Q: The target is a DUF3562 domain-containing protein from Mycobacteriaceae: MPPRAGISEQTRIAEIERRLMEQFPGISIEVLDAAVREHHSRFQASPIRDFIPLLVEKRVRQELAEASLSHPVA

The starting antibody Fv is: VH: QVQLVQSGAEVKKPGSSVKVSCKASGYIFTLGEYSWVRQAPGQGLEYLGYINPFDGATNYNEKFKGRVTITADKSTSTAYMELSSLRSEDTAVYYCARDLYLVVLNKYSDVWGQGTMVTVSS VL: DVVMTQSPLSLPVTLGQPASISCRSSQSLLSDYGLTYLNWFQQRPGQSPRRLIYKVSNRDSGVPDRFSGSGSGTDFTLKISRVEAEDVGVYYCMQDLSIPRTFGQGTKLEIK

Predicted structure:
Amino acid sequence: MPPRAGISEQTRIAEIERRLMEQFPGISIEVLDAAVREHHSRFQASPIRDFIPLLVEKRVRQELAEASLSHPVA
Amino acid sequence: QVQLVQSGAEVKKPGSSVKVSCKASGYIFTLGEYSWVRQAPGQGLEYLGYINPFDGATNYNEKFKGRVTITADKSTSTAYMELSSLRSEDTAVYYCARDLYLVVLNKYSDVWGQGTMVTVSS
Amino acid sequence: DVVMTQSPLSLPVTLGQPASISCRSSQSLLSDYGLTYLNWFQQRPGQSPRRLIYKVSNRDSGVPDRFSGSGSGTDFTLKISRVEAEDVGVYYCMQDLSIPRTFGQGTKLEIK
Repeated sequence: MPPRAGISEQTRIAEIERRLMEQFPGISIEVLDAAVREHHSRFQASPIRDFIPLLVEKRVRQELAEASLSHPVA
Repeated sequence: QVQLVQSGAEVKKPGSSVKVSCKASGYIFTLGEYSWVRQAPGQGLEYLGYINPFDGATNYNEKFKGRVTITADKSTSTAYMELSSLRSEDTAVYYCARDLYLVVLNKYSDVWGQGTMVTVSS
Repeated sequence: DVVMTQSPLSLPVTLGQPASISCRSSQSLLSDYGLTYLNWFQQRPGQSPRRLIYKVSNRDSGVPDRFSGSGSGTDFTLKISRVEAEDVGVYYCMQDLSIPRTFGQGTKLEIK
């Protein structure tokens, strides 16, 4: 397994982004995409990758909740 | 106004441990990453590791494998770094720093504590 | 570990003149998303470090526009368009892509 994102991980990140767009329609797609990329990119060197998509989603949701742009998903 | 206030200077014997605290105020503690960086006298900066208090994720410099533990206490908004099995080479100023990368909020900043001198001598 | 190499290590500058500091990494700092994780820090005498630049060219909040960063891949530059007395200190590049995060050796900027 490569130490960076594989195809399966990339697919999970794409699904998270799509889901977040649907749940937070007030955010521009450019801002959401940038937030997902920033949080995912910061895990690029992590050797343990099983929870990275979950952590990325949680961190992006934290930003969205603080911004109060739309309804947060718990 | 965001502030990071570190615990006071310490003098330690070789083989002992030190735990440095870093109390954050003026901002939501869980929105930042808290890093520890040290600087030996007259030397450059050396990274120890970080913690994200939101989810507890940590990363460590493998140079310090097994000797460094970084923790956070959300209830007191305080990050900690503990270094064990101290050696004279560990004599340095230890800094905590909060790193903020909030794309949605368009907030990018860092804040550093004042530093904690740890002296390891027999 | 990614080795960060700065030059020069000592940089005497006349007030009002430009200054330029080079930083080279032992491997590319470009992420899979095309973001480059090279930062610049300033440490004034007797003070804690302060970030000036993140992701190559973005100034941190409150950093004067006389500071600029550029570069790509493995080669990066910090420029000060007109050096002021308050700019005295040590400047560090730092990579934030690989574990552990690593700093350059530092460049000491002095006024002549």

A: All structures and binding changes discussed here are a model's predictions, not laboratory observations.

Q: Numbering runs sequentially along each chain, with H: for heavy, L: for light and no prefix for the target. What does F to Y at position H:54 do?

A: It is predicted to be harmless, but no improvement, so the start remains the running best. The ring still lies against target K58 and Q62, while its contact with R59 is lost at no apparent cost.

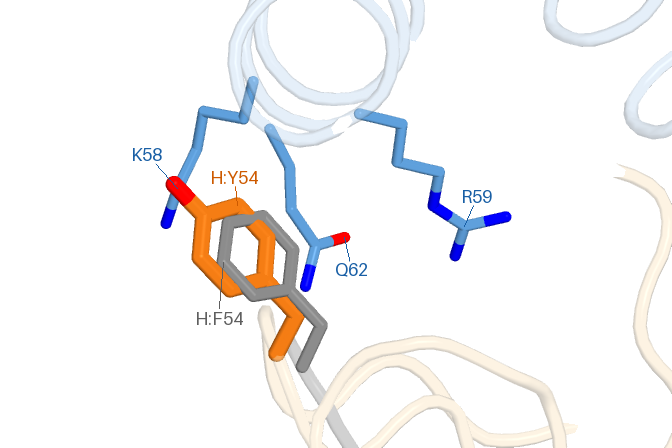
F to Y at H:54, with the old side chain gray, the new one orange, and target K58, R59 and Q62 blue. In every panel, a dashed line is a polar contact in that particular model; the description keeps to bonds found in a majority of the models.

Q: What about N to S at position H:52 with D to G at position H:99?

A: This mutant is less likely to bind, by the model, and is dropped. The shorter serine hardly reaches R59, where asparagine rested, and glycine gives up a salt bridge to R42. Either loss could be responsible.

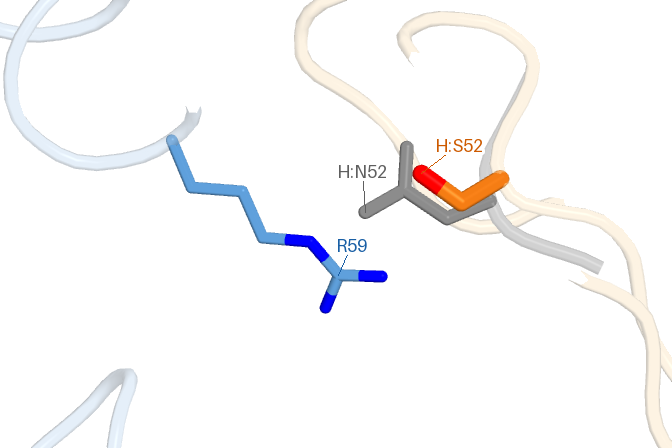
N to S at H:52, beside target R59.

Q: And V to W at position H:103?

A: It is predicted to be very harmful, so valine stays. In CDR-H3, that valine fits against helical A34, A35 and E38, and its backbone hydrogen-bonds to E63. The mutant cannot be placed reliably, perhaps because tryptophan is too bulky there.

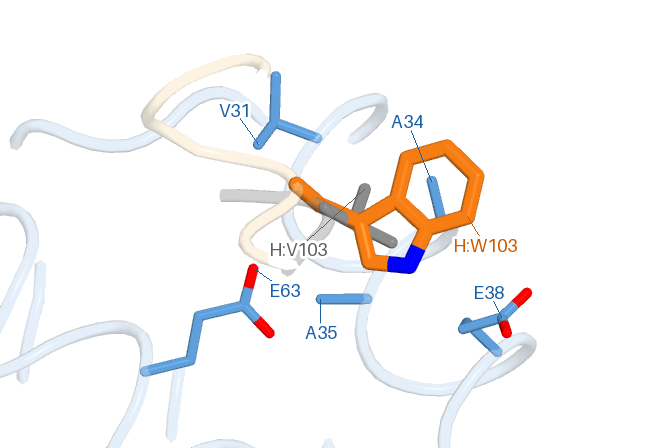
V to W at H:103, with target V31, A34, A35, E38 and E63.

Q: How do S to Y at position L:31 and K to N at position L:55 fare?

A: By the model, the mutant is far less likely to bind, and it is discarded. It lacks the serine that hydrogen-bonds to S41 and the lysine that pairs with E38. No dependable complex emerges to show what the new residues do.

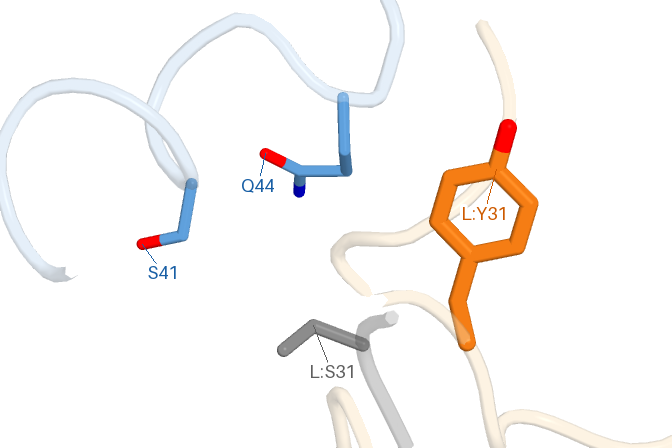
S to Y at L:31, near target S41 and Q44.

Q: What of Y to L at position L:37 with L to N at position L:97?

A: The pair is predicted to be very harmful and is not kept. L:Y37 leans on S41 and hydrogen-bonds to it, whereas L:L97 only grazes Q44 and A45. Losing the tyrosine is a plausible cause, but the mutant's placement is uncertain and neither replacement is tested alone.

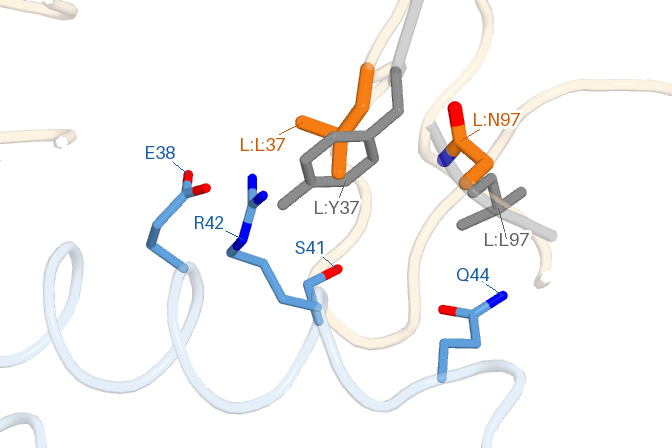
Y to L at L:37 and L to N at L:97, laid onto the earlier pose, with target E38, S41, R42 and Q44.

Q: Suppose E to D at position H:33 accompanies D to R at position L:96?

A: The model makes binding far less likely, with no trustworthy pose, so both originals stay. Each forms a salt bridge with R42. Shortening one acid and reversing the other's charge probably spoils the negative surroundings that suit this arginine.

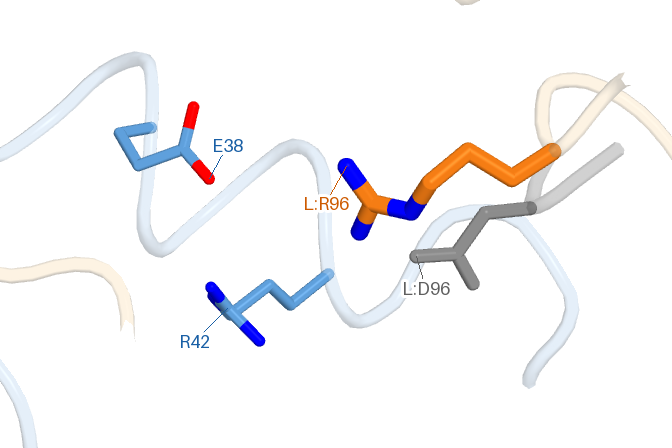
D to R at L:96, with target E38 and R42.

Q: What about A to V at position H:57 with L to V at position L:30?

A: This mutant is far more likely to bind, by the model, and becomes the running best. Where alanine only brushed R59, H:V57 makes a hydrophobic contact with target L55. Position L:30 skims Q44 either way. Elsewhere, L:Y37 trades its S41 hydrogen bond for contact with E38, and L:Y33 leaves S41. The added hydrophobic contact may explain the gain, but the replacements cannot be separated.

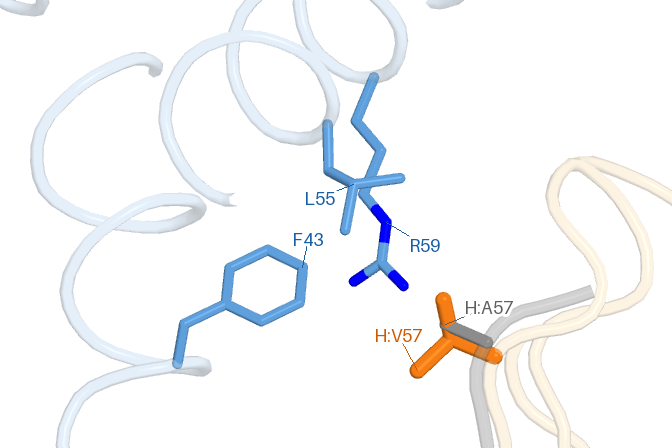
A to V at H:57, with target F43, L55 and R59.

Q: On that background, what do F to Q at position H:54 and Y to T at position L:37 do?

A: Together they are predicted to be harmful and are set aside. Glutamine loses R59 but keeps K58 and Q62, adding hydrogen bonds to K58. The small threonine loses tyrosine's hydrogen bond to E38 and its contact with S41, which may outweigh those additions.

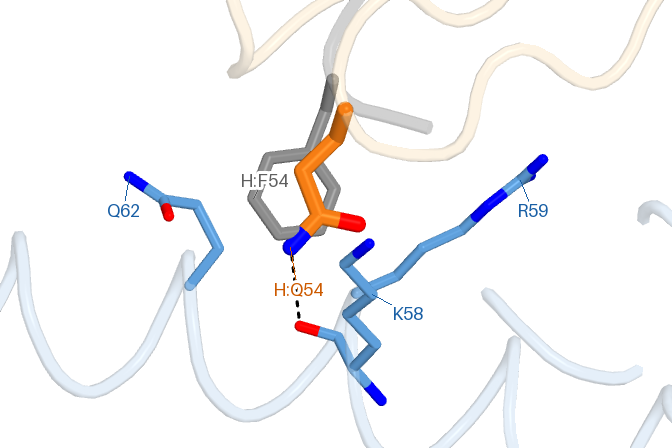
F to Q at H:54, with target K58, R59 and Q62.

Q: And S to Q at position L:98?

A: Predicted binding is about the same, so serine stays. Both residues sit at the rim, just grazing A45, and H:V104 slips off I27 without evident penalty.

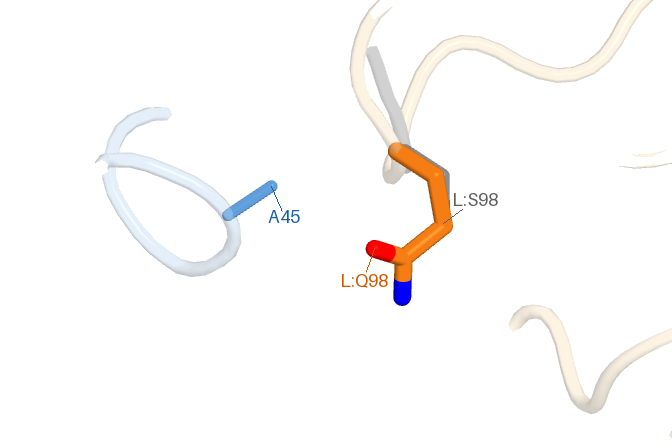
S to Q at L:98, beside target A45.

Q: How does I to N at position H:28 fare?

A: It is predicted to be helpful and joins the running best. Both residues make only glancing contact with E66 in this comparison, so the contacts do not explain the gain. A polar amide may simply suit an acidic neighbor better.

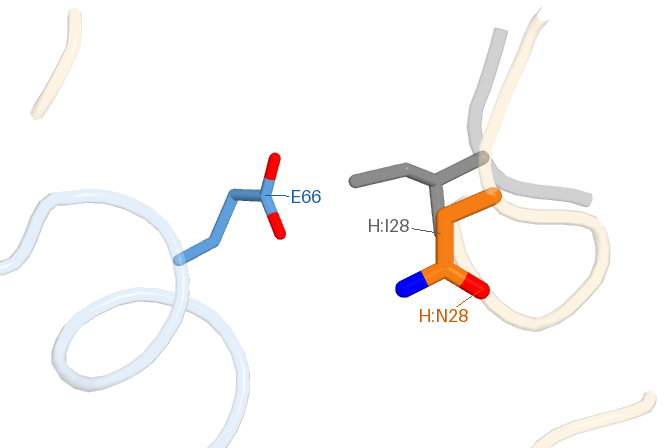
I to N at H:28, beside target E66.

Q: What about K to I at position H:107?

A: The replacement is predicted to be harmless, though it is not carried forward. Neither side chain touches the target consistently, which fits the lack of effect.

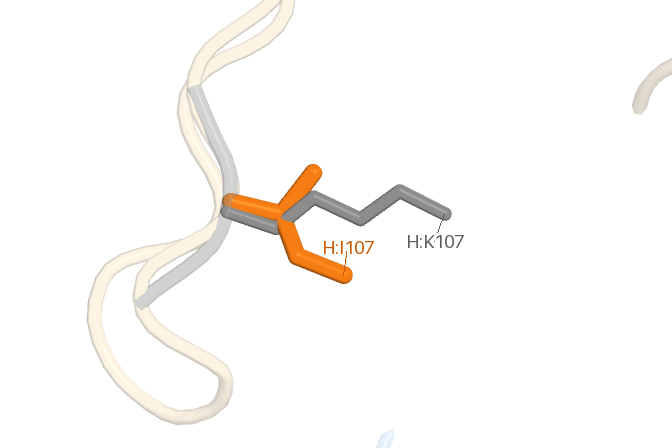
K to I at H:107, with no target residue close enough to draw.

Q: What if F to Y at position H:54 comes with V to F at position H:104?

A: Binding becomes less likely, by the model, and the running best stands. H:F104 keeps valine's contacts with I27, V31, E63 and L64 and adds target L32 and A35, but light-chain hydrogen bonds to S41 and E38 disappear. Since H:Y54 alone was neutral earlier, the bulkier H:F104 is the likelier cause, perhaps by shifting the antibody.

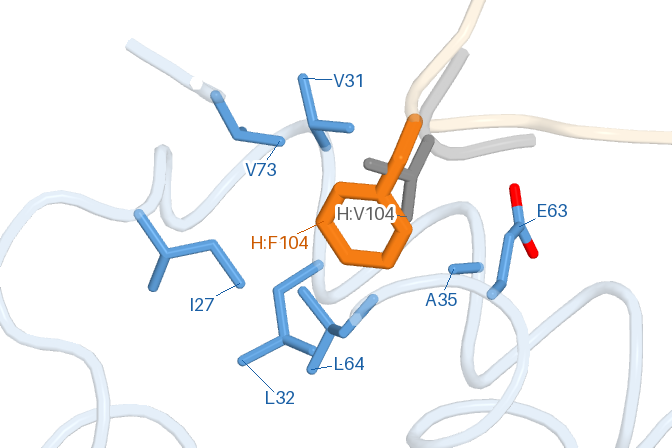
V to F at H:104, among target I27, V31, L32, A35, E63 and L64.

Q: And S to E at position H:109 with D to Y at position H:110?

A: The pair is predicted to be helpful, giving a new running best. Neither position holds the target before or after. H:L105 gains contact with E63, while H:Y101 loses H39 and R42, H:V104 loses V31, and L:K55 nears the like-charged R42. These shifts do not explain the gain; an effect on the shape of CDR-H3 is possible.

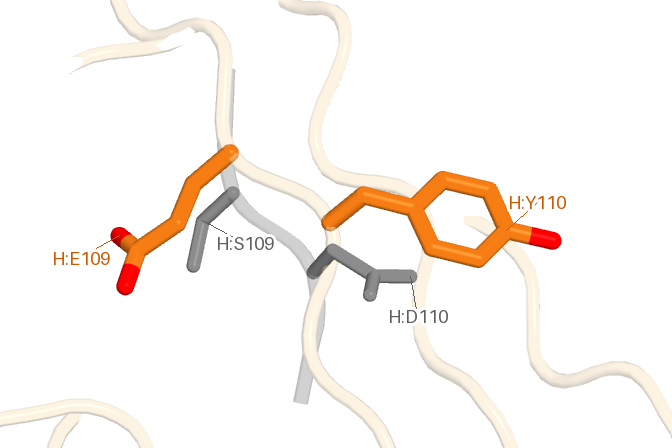
S to E at H:109 and D to Y at H:110, with no target residue close enough to draw.

Q: What follows from N to G at position H:28 and Y to R at position H:101?

A: The mutant is less likely to bind, by the model, and is dropped. In the running best, H:N28 now hydrogen-bonds to E66, a bond glycine loses. Arginine turns tyrosine's E38 contact into a salt bridge but brings positive charge beside R42, whose bridge to H:D99 disappears. Both replacements may contribute.

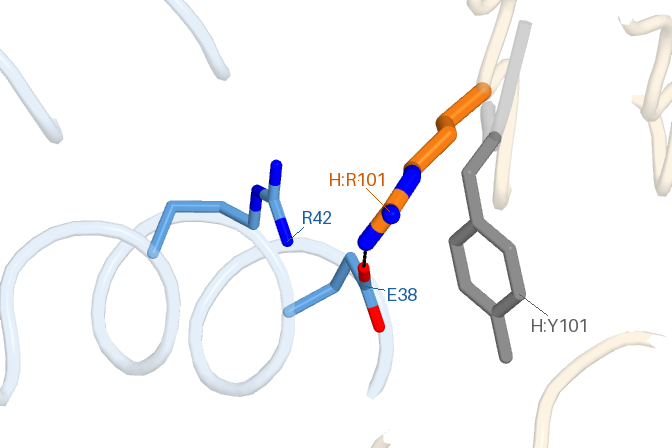
Y to R at H:101, with target E38 and R42.

Q: How about L to R at position H:31 with Y to F at position H:101?

A: They are predicted to be harmless but are not adopted. Leucine rests against Q62 and E66; arginine hydrogen-bonds to Q62 and forms salt bridges with E63 and E66. Phenylalanine keeps E38 and adds H39 and R42. Losses elsewhere, including the backbone hydrogen bond from H:T30 to Q62, may cancel these gains.

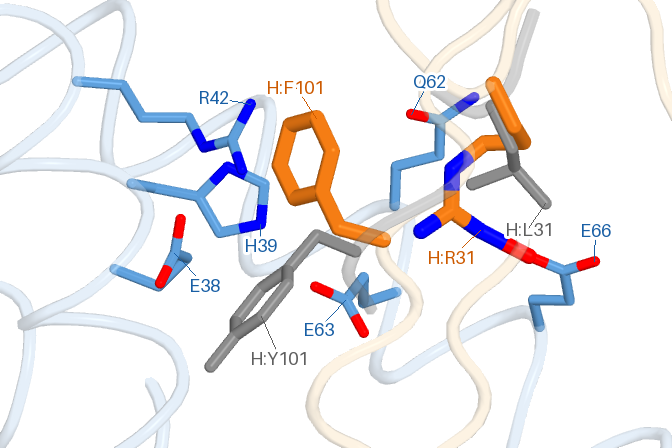
L to R at H:31 and Y to F at H:101, with target E38, H39, R42, Q62, E63 and E66.

Q: What do D to N at position H:99 and L to D at position H:102 do?

A: They are predicted to be very harmful and are rejected. Neutral asparagine forfeits the R42 salt bridge, and aspartate puts negative charge beside E63, where leucine fitted. H:V104 also loses its backbone hydrogen bond to E63. Lost attraction and new repulsion probably combine.

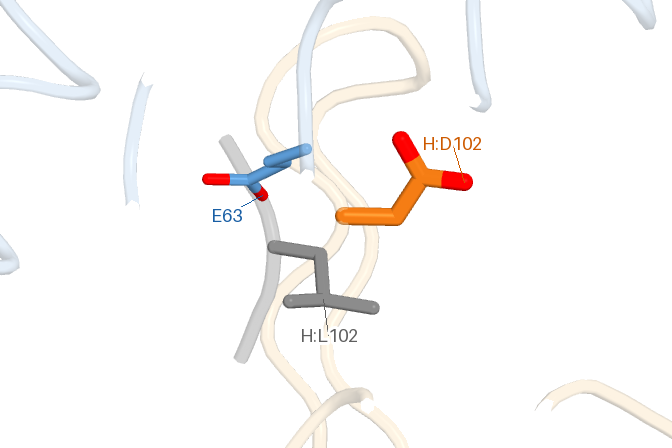
L to D at H:102, beside target E63.

Q: And V to T at position L:30?

A: By the model, binding is about as likely as before, so valine stays. These similarly sized residues both scarcely reach Q44.

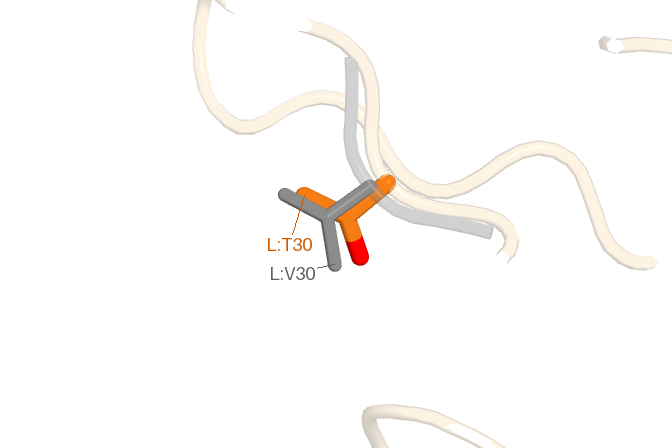
V to T at L:30, with no target residue close enough to draw.

Q: What about L to T at position L:35?

A: It is predicted to be harmless, leaving the running best unchanged. Leucine's faint contacts with R37, E38 and S41 vanish, as does the hydrogen bond from L:S31 to S41, suggesting that none is essential.

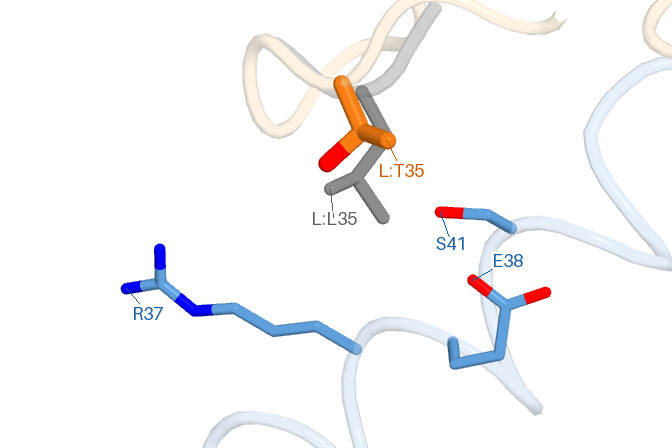
L to T at L:35, with target R37, E38 and S41.

Q: Which design is best overall?

A: It carries H:N28, H:V57, H:E109, H:Y110 and L:V30, and by the model it is far more likely to bind than the start. Its sequence is: VH: QVQLVQSGAEVKKPGSSVKVSCKASGYNFTLGEYSWVRQAPGQGLEYLGYINPFDGVTNYNEKFKGRVTITADKSTSTAYMELSSLRSEDTAVYYCARDLYLVVLNKYEYVWGQGTMVTVSS VL: DVVMTQSPLSLPVTLGQPASISCRSSQSLVSDYGLTYLNWFQQRPGQSPRRLIYKVSNRDSGVPDRFSGSGSGTDFTLKISRVEAEDVGVYYCMQDLSIPRTFGQGTKLEIK

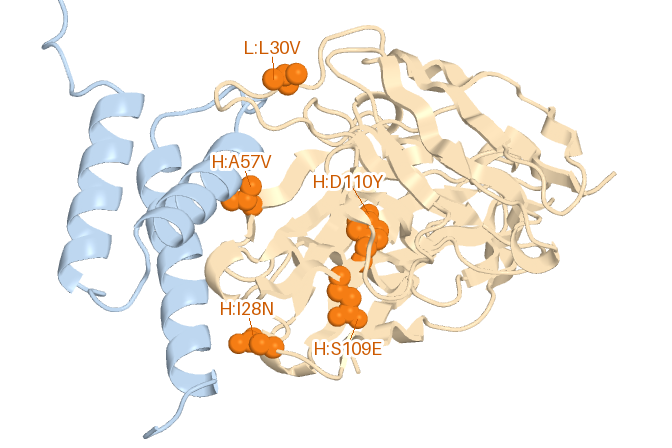
The final complex, with the target pale blue, the antibody pale orange, and side chains differing from the start as orange spheres.

Q: What does this target want from a binder?

A: The predictions favor acids at H:33, H:99 and L:96 around target R42, with L:K55 and L:Y37 facing E38, although this evidence comes from paired replacements. They also favor modest hydrophobic side chains from H:102 to H:105, lying against the helices that bear A34 and E63, with backbone hydrogen bonds to E63.

Along target L55 to Q62, the preferred design offers valine at H:57, an acid at H:55 for R59, and an aromatic ring at H:54. Asparagine at H:28 suits the edge near E66, and H:E109 with H:Y110 is favored despite making no steady contact.

The predictions argue against large aromatics at H:103 and probably H:104, extra positive charge beside R42, and an acid beside E63. Peripheral positions such as L:35, L:98 and H:107 appear tolerant, and added contacts do not guarantee better predicted binding when existing ones are lost.